# Tuning a minibinder against a MaoC-like dehydratase domain

The target is the N-terminal region of a MaoC-like dehydratase domain-containing protein from Virgibacillus dokdonensis.

Target sequence: MRYRQQIKLTNAWIKRYAQSIGAPLQQKNNAFIAPSTMPTIFWQCFPNPPLHNCVVIHGSQQFIYSKPLVSGMVLDCELTLVKRKKLDTYTFFVFELTCKYNNCICVVSTITLKQVGVSTEVKSNK

The starting binder, 93 residues long: NSLEEEIREMMKELAAEVEKELSEEERSNIEVDPGVDQVSENEIEVSIVVKPRGAEDDDAGVVREVVESSKGRPIIIERSSSGKRRYRMILNL

The predicted pose of the binder on its target:
Amino acid sequence: MRYRQQIKLTNAWIKRYAQSIGAPLQQKNNAFIAPSTMPTIFWQCFPNPPLHNCVVIHGSQQFIYSKPLVSGMVLDCELTLVKRKKLDTYTFFVFELTCKYNNCICVVSTITLKQVGVSTEVKSNK
Amino acid sequence: NSLEEEIREMMKELAAEVEKELSEEERSNIEVDPGVDQVSENEIEVSIVVKPRGAEDDDAGVVREVVESSKGRPIIIERSSSGKRRYRMILNL
């Protein structure tokens, strides 16, 4: 299962994210530098992710950078489901998000999610 | 849930502290690993680990510092000789 999306890093978006976390806004060569945790919100740019209707209690993301993200980039991003494991009380998912600029990897994010129960999918029929 | 909201706010505060310290040189070759762990019956640790890409995960020569976040929470920063840094907060349940 594989999803592709172009993600445009605008000045306004990087500024809003930095402000939302209270981080200083850093700049190099007339471009804003995205805070190192910003790929956390790239997941939400993908339409209808497979976990959209699920209750997720615990998630984590690890980021490995080869190149900083800066405003003006249009990233070619690929979201891949790399693991799904159903356990007694939850389903465990691992996704990999690879973001490239000019065919070179900038950041790889590994996203780990737990889906607990299905109570939000089960409506009362009684 | 108010617990999940508090953890998210603590994570934002840690992320801001990390951004204040990241050098231009580091940003091209770094691993950033946010985490949430229950460390005792009544304590949750919220953390971000930052280390040079490919560096050993080694706590040798750790120097500890405490700073305040923008909201007055104590942040414990542990710096190893390898260049690994752990920014952490404790949430008491």

The site is a target strand running through F63 and Y65, together with the nearby surface around target I21, A23, S36 and T37. The binder pairs its first strand with the target's and lays its first helix across that surface.

Nothing here is measured: the structures are predicted, and every effect reflects how a model rates the interface. Each variant makes replacements in the incumbent, the best binder so far.

## R27→H + S28→G

What do histidine and glycine do in the second helix? The variant comes out far behind in the prediction, with no reliable binding pose. Binder R27 originally hydrogen-bonds to target Q26 and rests on target I33, but what replaces those contacts is unknown.

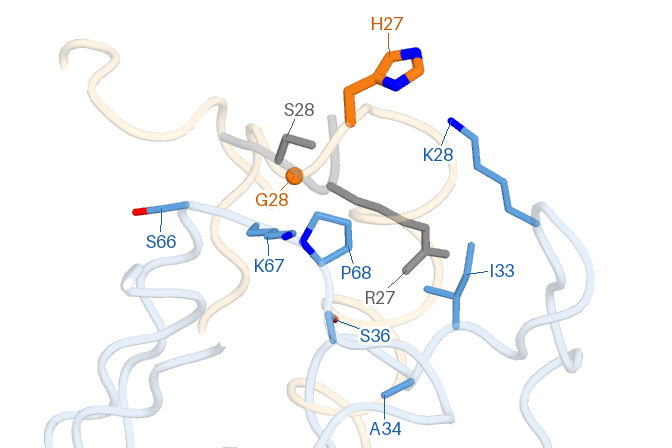
R27→H + S28→G overlaid on the earlier pose near target I33 and K67, with old side chains gray, new ones orange and target residues blue. Each close-up shows one of several predicted models, with close polar atoms joined by dashes; the text counts only contacts that most of the models share.

## K20→W + L22→V + I48→F

Do two aromatics and a valine suit the binder? They are predicted to be very harmful, leaving its placement uncertain. Binder K20 lies against target P24 in the incumbent, while the other two positions only graze the target. No single culprit emerges.

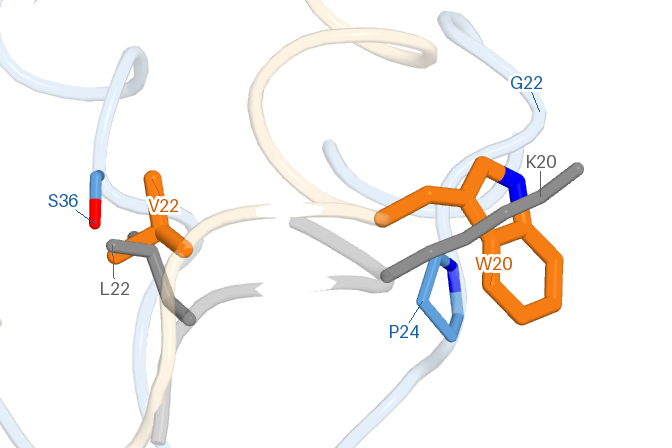
K20→W + L22→V near target G22, P24 and S36.

## K12→N + E19→V

What about shorter, neutral residues in the first helix? The pair is expected to reduce affinity sharply, and no dependable pose emerges. Valine cannot make binder E19's side-chain hydrogen bonds to target S36, and asparagine offers target I21 less hydrocarbon than lysine does. Either could matter.

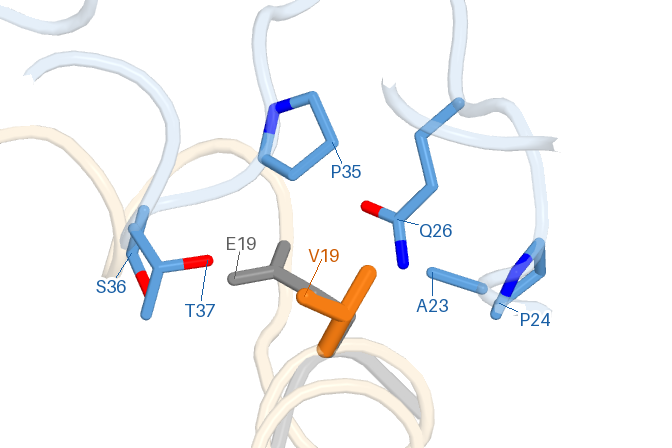
E19→V overlaid on the earlier pose near target A23, P35 and S36.

## E19→P + V36→I + I48→R

How do proline, isoleucine and arginine fare together? They are computed to be highly unfavorable, and the model cannot settle on a complex. Proline may distort the helix facing target S36, while arginine puts charge at a hydrophobic position in the binder's second strand.

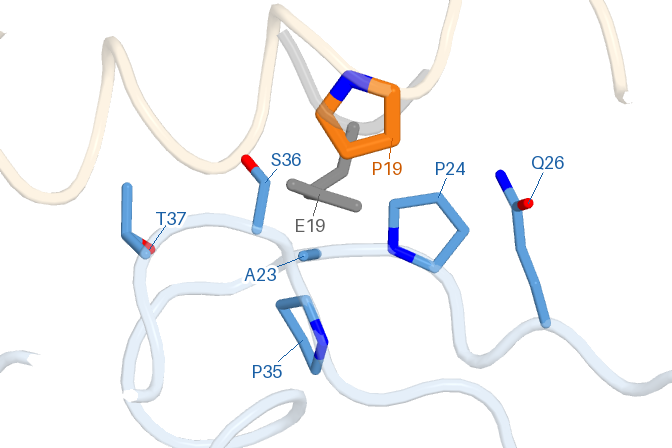
E19→P overlaid on the earlier pose near target Q26 and S36.

## R27→Y + S28→V + E31→P

Can the second helix and first strand change together? This variant falls far behind in the prediction, without a trustworthy pose. Binder E31 sits against target I64, and proline there could disturb the strand pairing, though the helix replacements may contribute.

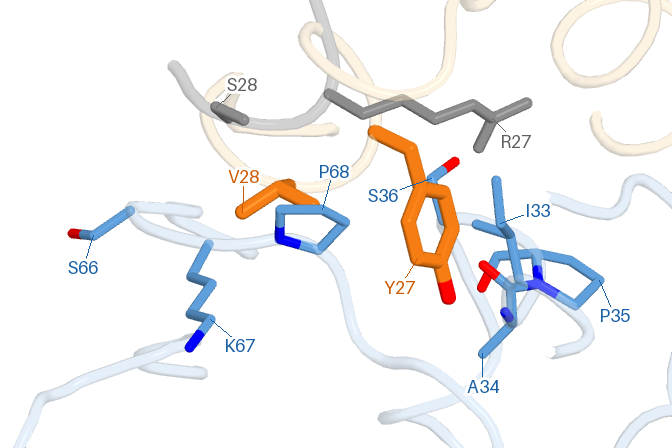
R27→Y + S28→V overlaid on the earlier pose near target I33 and P68.

## K12→Y + A15→L + L22→S

What comes of enlarging two helix residues and shrinking a loop residue? The predicted harm is large, and the pose is unresolved. Binder K12 and A15 face target I21 and T37 respectively, so crowding is one possible explanation.

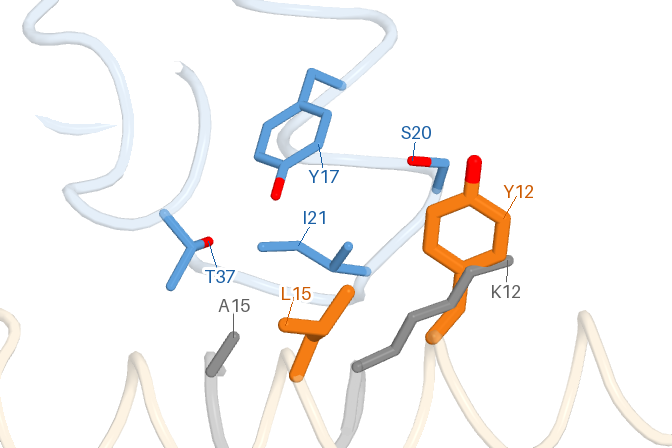
K12→Y + A15→L near target I21 and T37.

## K12→A + P34→M

How do alanine in the helix and methionine in the strand perform? They are expected to enhance affinity greatly, and this variant becomes the incumbent.

Binder A12 keeps the contact with target I21. Where P34 touched target F63, M34 also reaches target T37 and T40. Unlike proline, it has a backbone NH, and it now makes a backbone hydrogen bond with target Q61. Longer strand pairing and fuller packing plausibly explain the gain, although the two replacements are not tested separately.

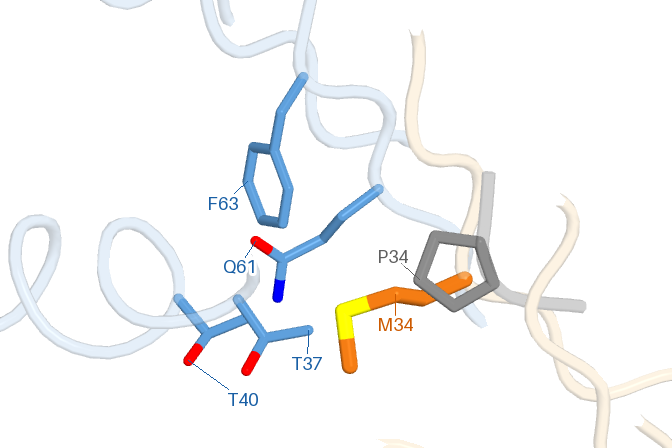
P34→M among target T37, T40, Q61 and F63.

## S28→A + G35→D

What do alanine and aspartate add? They are predicted to be harmless, with no clear gain, so the incumbent stays. Binder A28 settles against target P68, while D35, like the glycine, only skims target G59 and S60.

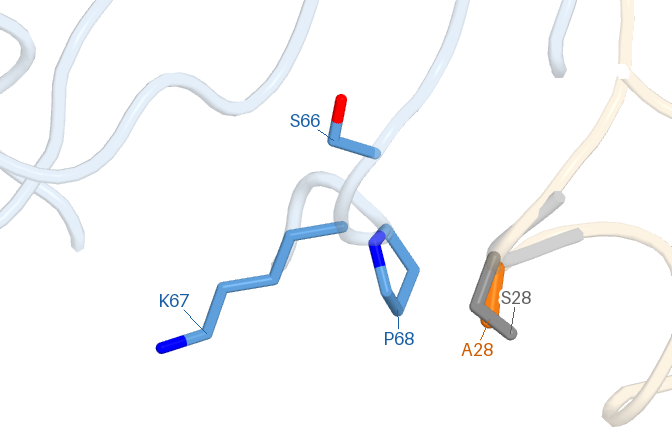
S28→A beside target S66, K67 and P68.

## R27→T + M34→K + R53→I

What happens when the positive charges are rearranged? The result is computed to be strongly unfavorable. Binder K34 hydrogen-bonds to target T40 and Q61 but loses methionine's packing on target T37 and T40, suggesting that this spot prefers a nonpolar chain. Binder I53 also gives up arginine's hydrogen bond to target S66, and T27 makes no lasting contact.

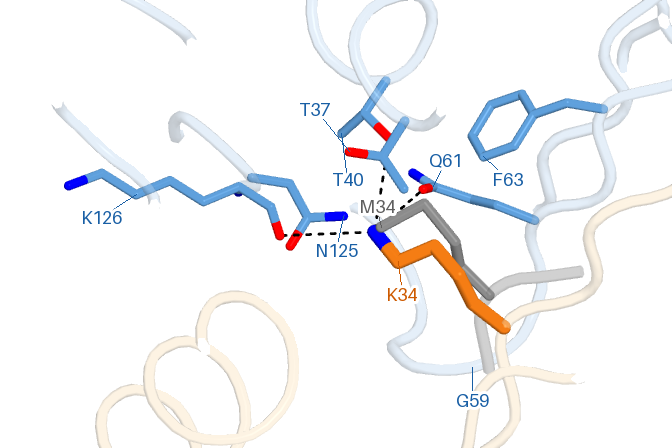
M34→K near target T37, T40, Q61 and F63.

## A12→L + V36→I

Do larger aliphatic residues change the picture? They come out behind in the prediction. Binder L12 only brushes target I21, which alanine sat against, perhaps because it fits less neatly. Binder I36 remains peripheral, near target H58 and G59.

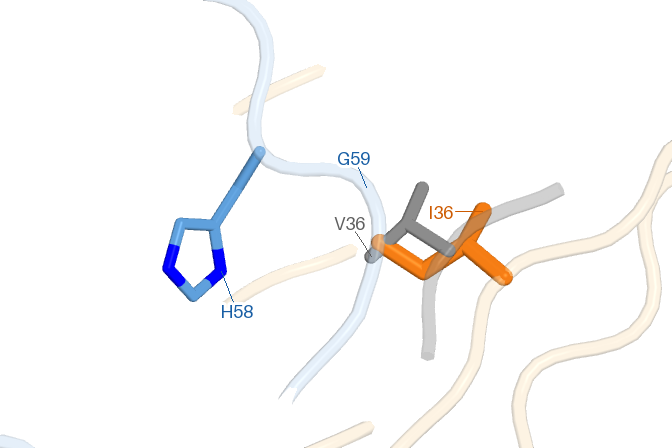
V36→I beside target H58 and G59.

## A16→E + R27→S + D33→P

What about a replacement in each helix and another in the strand? The set is predicted to be very harmful, with no credible pose. Glutamate may crowd target A23, which binder A16 touches, and proline cannot reproduce binder D33's side-chain hydrogen bond to target Q62.

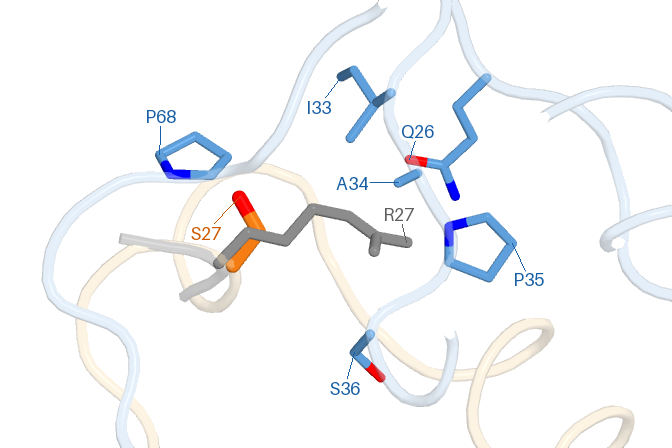
R27→S near target Q26, I33 and P68.

## E24→Q + S28→E

Does moving a negative charge along the second helix matter? Predicted affinity is essentially unchanged, and the incumbent stands. Binder Q24 trades the salt bridge to target K28 for a hydrogen bond to target Q27's backbone and contact with target I33. Binder E28 meets target P68. The salt bridge appears replaceable.

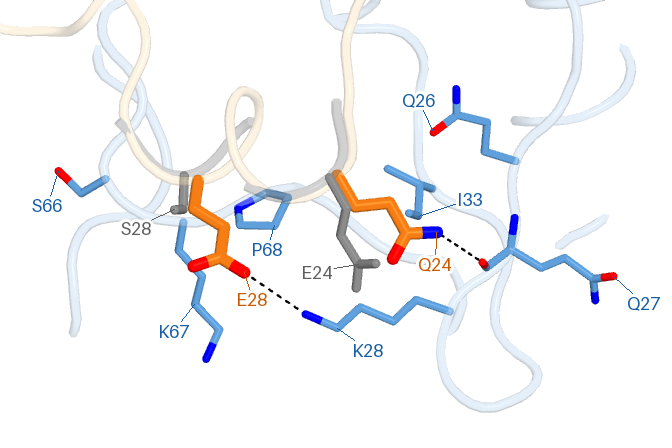
E24→Q + S28→E near target Q27, K28, I33 and P68.

## N29→M + V32→Y

How do a loop methionine and a strand tyrosine fare? They are expected to reduce affinity substantially. Binder Y32 keeps valine's backbone bond and packing with target F63 and adds target S36 and T37, while M29 stays marginal. Binder E31 loses target I64. The ring may be too bulky, but the contacts do not clearly explain the drop.

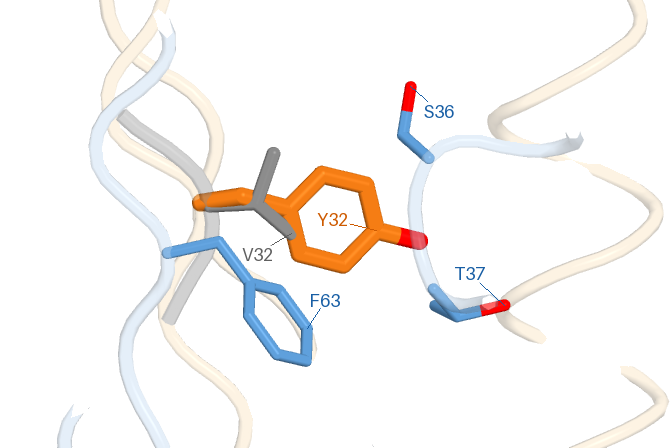
V32→Y among target S36, T37 and F63.

## E19→V + I30→L

What does this pair of branched residues do? It is computed to be about neutral and is not kept. Binder V19 loses the hydrogen bonds to target S36 but still touches target A23 and P35, and L30 preserves the pairing with target Y65. Glutamate thus looks dispensable in this setting, despite the earlier result with K12→N.

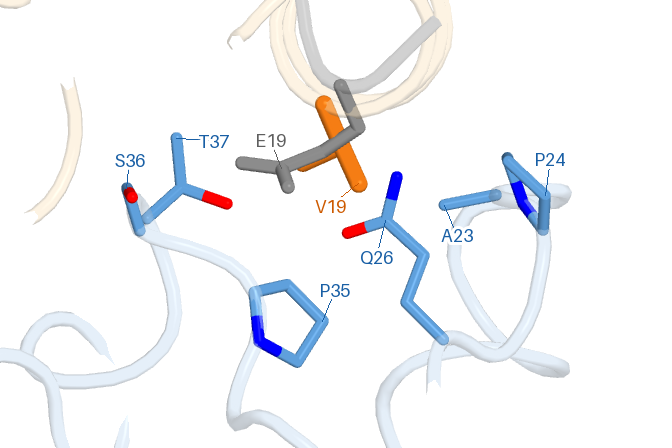
E19→V near target A23, P35 and S36.

## A12→L + A15→E

Can two helix alanines grow? The change is predicted to be harmful. Binder L12 touches target I21 and E15 gains hydrogen bonds to target Y17 and T37, but binder A16 loses target A23. The larger side chains may nudge the helix out of place.

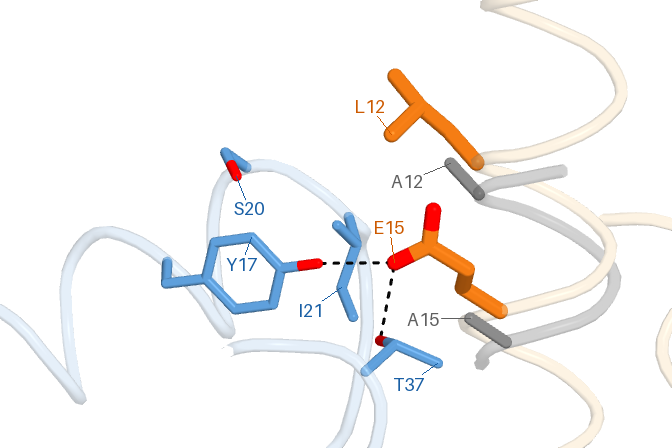
A12→L + A15→E near target Y17, I21 and T37.

## R27→H + S28→G + E31→V

What if histidine and glycine come with a strand valine? This variant comes out ahead in the prediction and becomes the incumbent.

Binder H27 rests on target I33, which the previous incumbent's arginine only grazed, and G28 gains a backbone hydrogen bond with target K67. Binder V31, a good strand former, covers target Q62 as well as I64. The same helix replacements fared badly in the starting design, so their effect seems to depend on V31, the inherited A12 and M34, or both.

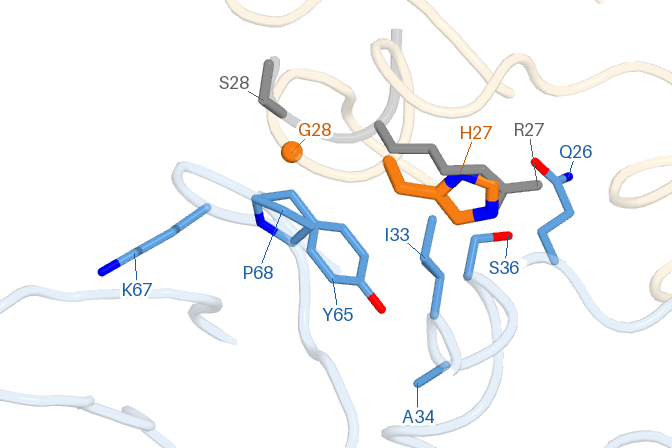
R27→H + S28→G near target I33, K67 and P68.

## I30→P + D33→E

How does the strand take a proline and a longer acid? The pair is computed to be unfavorable. Binder P30 and E33 retain their contacts with target Y65 and Q62 respectively. However, binder E19 loses target P24, L22 loses its hydrogen bond to target Q26, and E24 no longer packs against target K28, hinting at a shift beyond the strand.

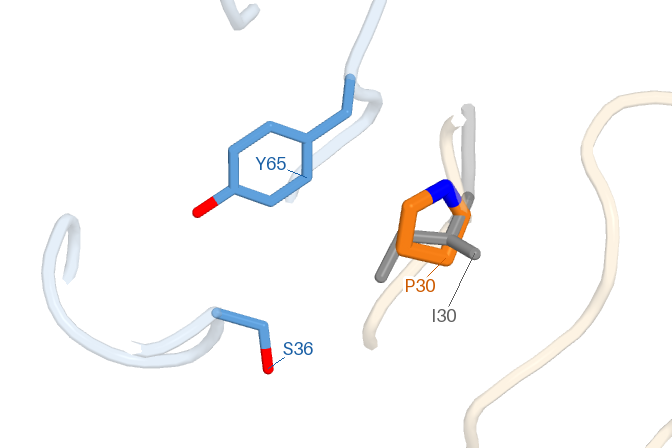
I30→P beside target S36 and Y65.

## What this target wants

The best design carries K12→A + R27→H + S28→G + E31→V + P34→M. It comes out far ahead of the start in the prediction, with a confidently modelled interface.

Its sequence: NSLEEEIREMMAELAAEVEKELSEEEHGNIVVDMGVDQVSENEIEVSIVVKPRGAEDDDAGVVREVVESSKGRPIIIERSSSGKRRYRMILNL

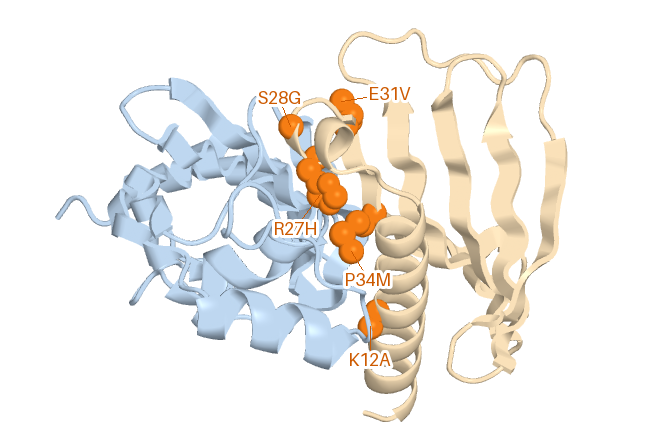
The final complex, with the target pale blue, the binder pale orange and side chains that differ from the start as orange spheres.

The predictions favor a binder strand whose positions 30, 32 and 34 pair with target Y65, F63 and Q61. They suggest isoleucine or leucine at 30, valine at 31 and 32, and a flexible nonpolar chain such as methionine at 34, reaching target T37 and T40. Binder D33 and R53 supply polar contacts alongside.

In the first helix, they favor small residues at 12, 15 and 16, facing target I21, T37 and A23. Binder E19 makes hydrogen bonds to target S36, though valine can be tolerated there. H27 and G28 suit the surface at target I33 and K67 in the company of the other retained replacements.

The predictions argue against proline in the pairing strand, bulk at 12, 15 or 32, and lysine at 34. Each of these lessons comes from combined replacements, so they are tendencies rather than isolated effects.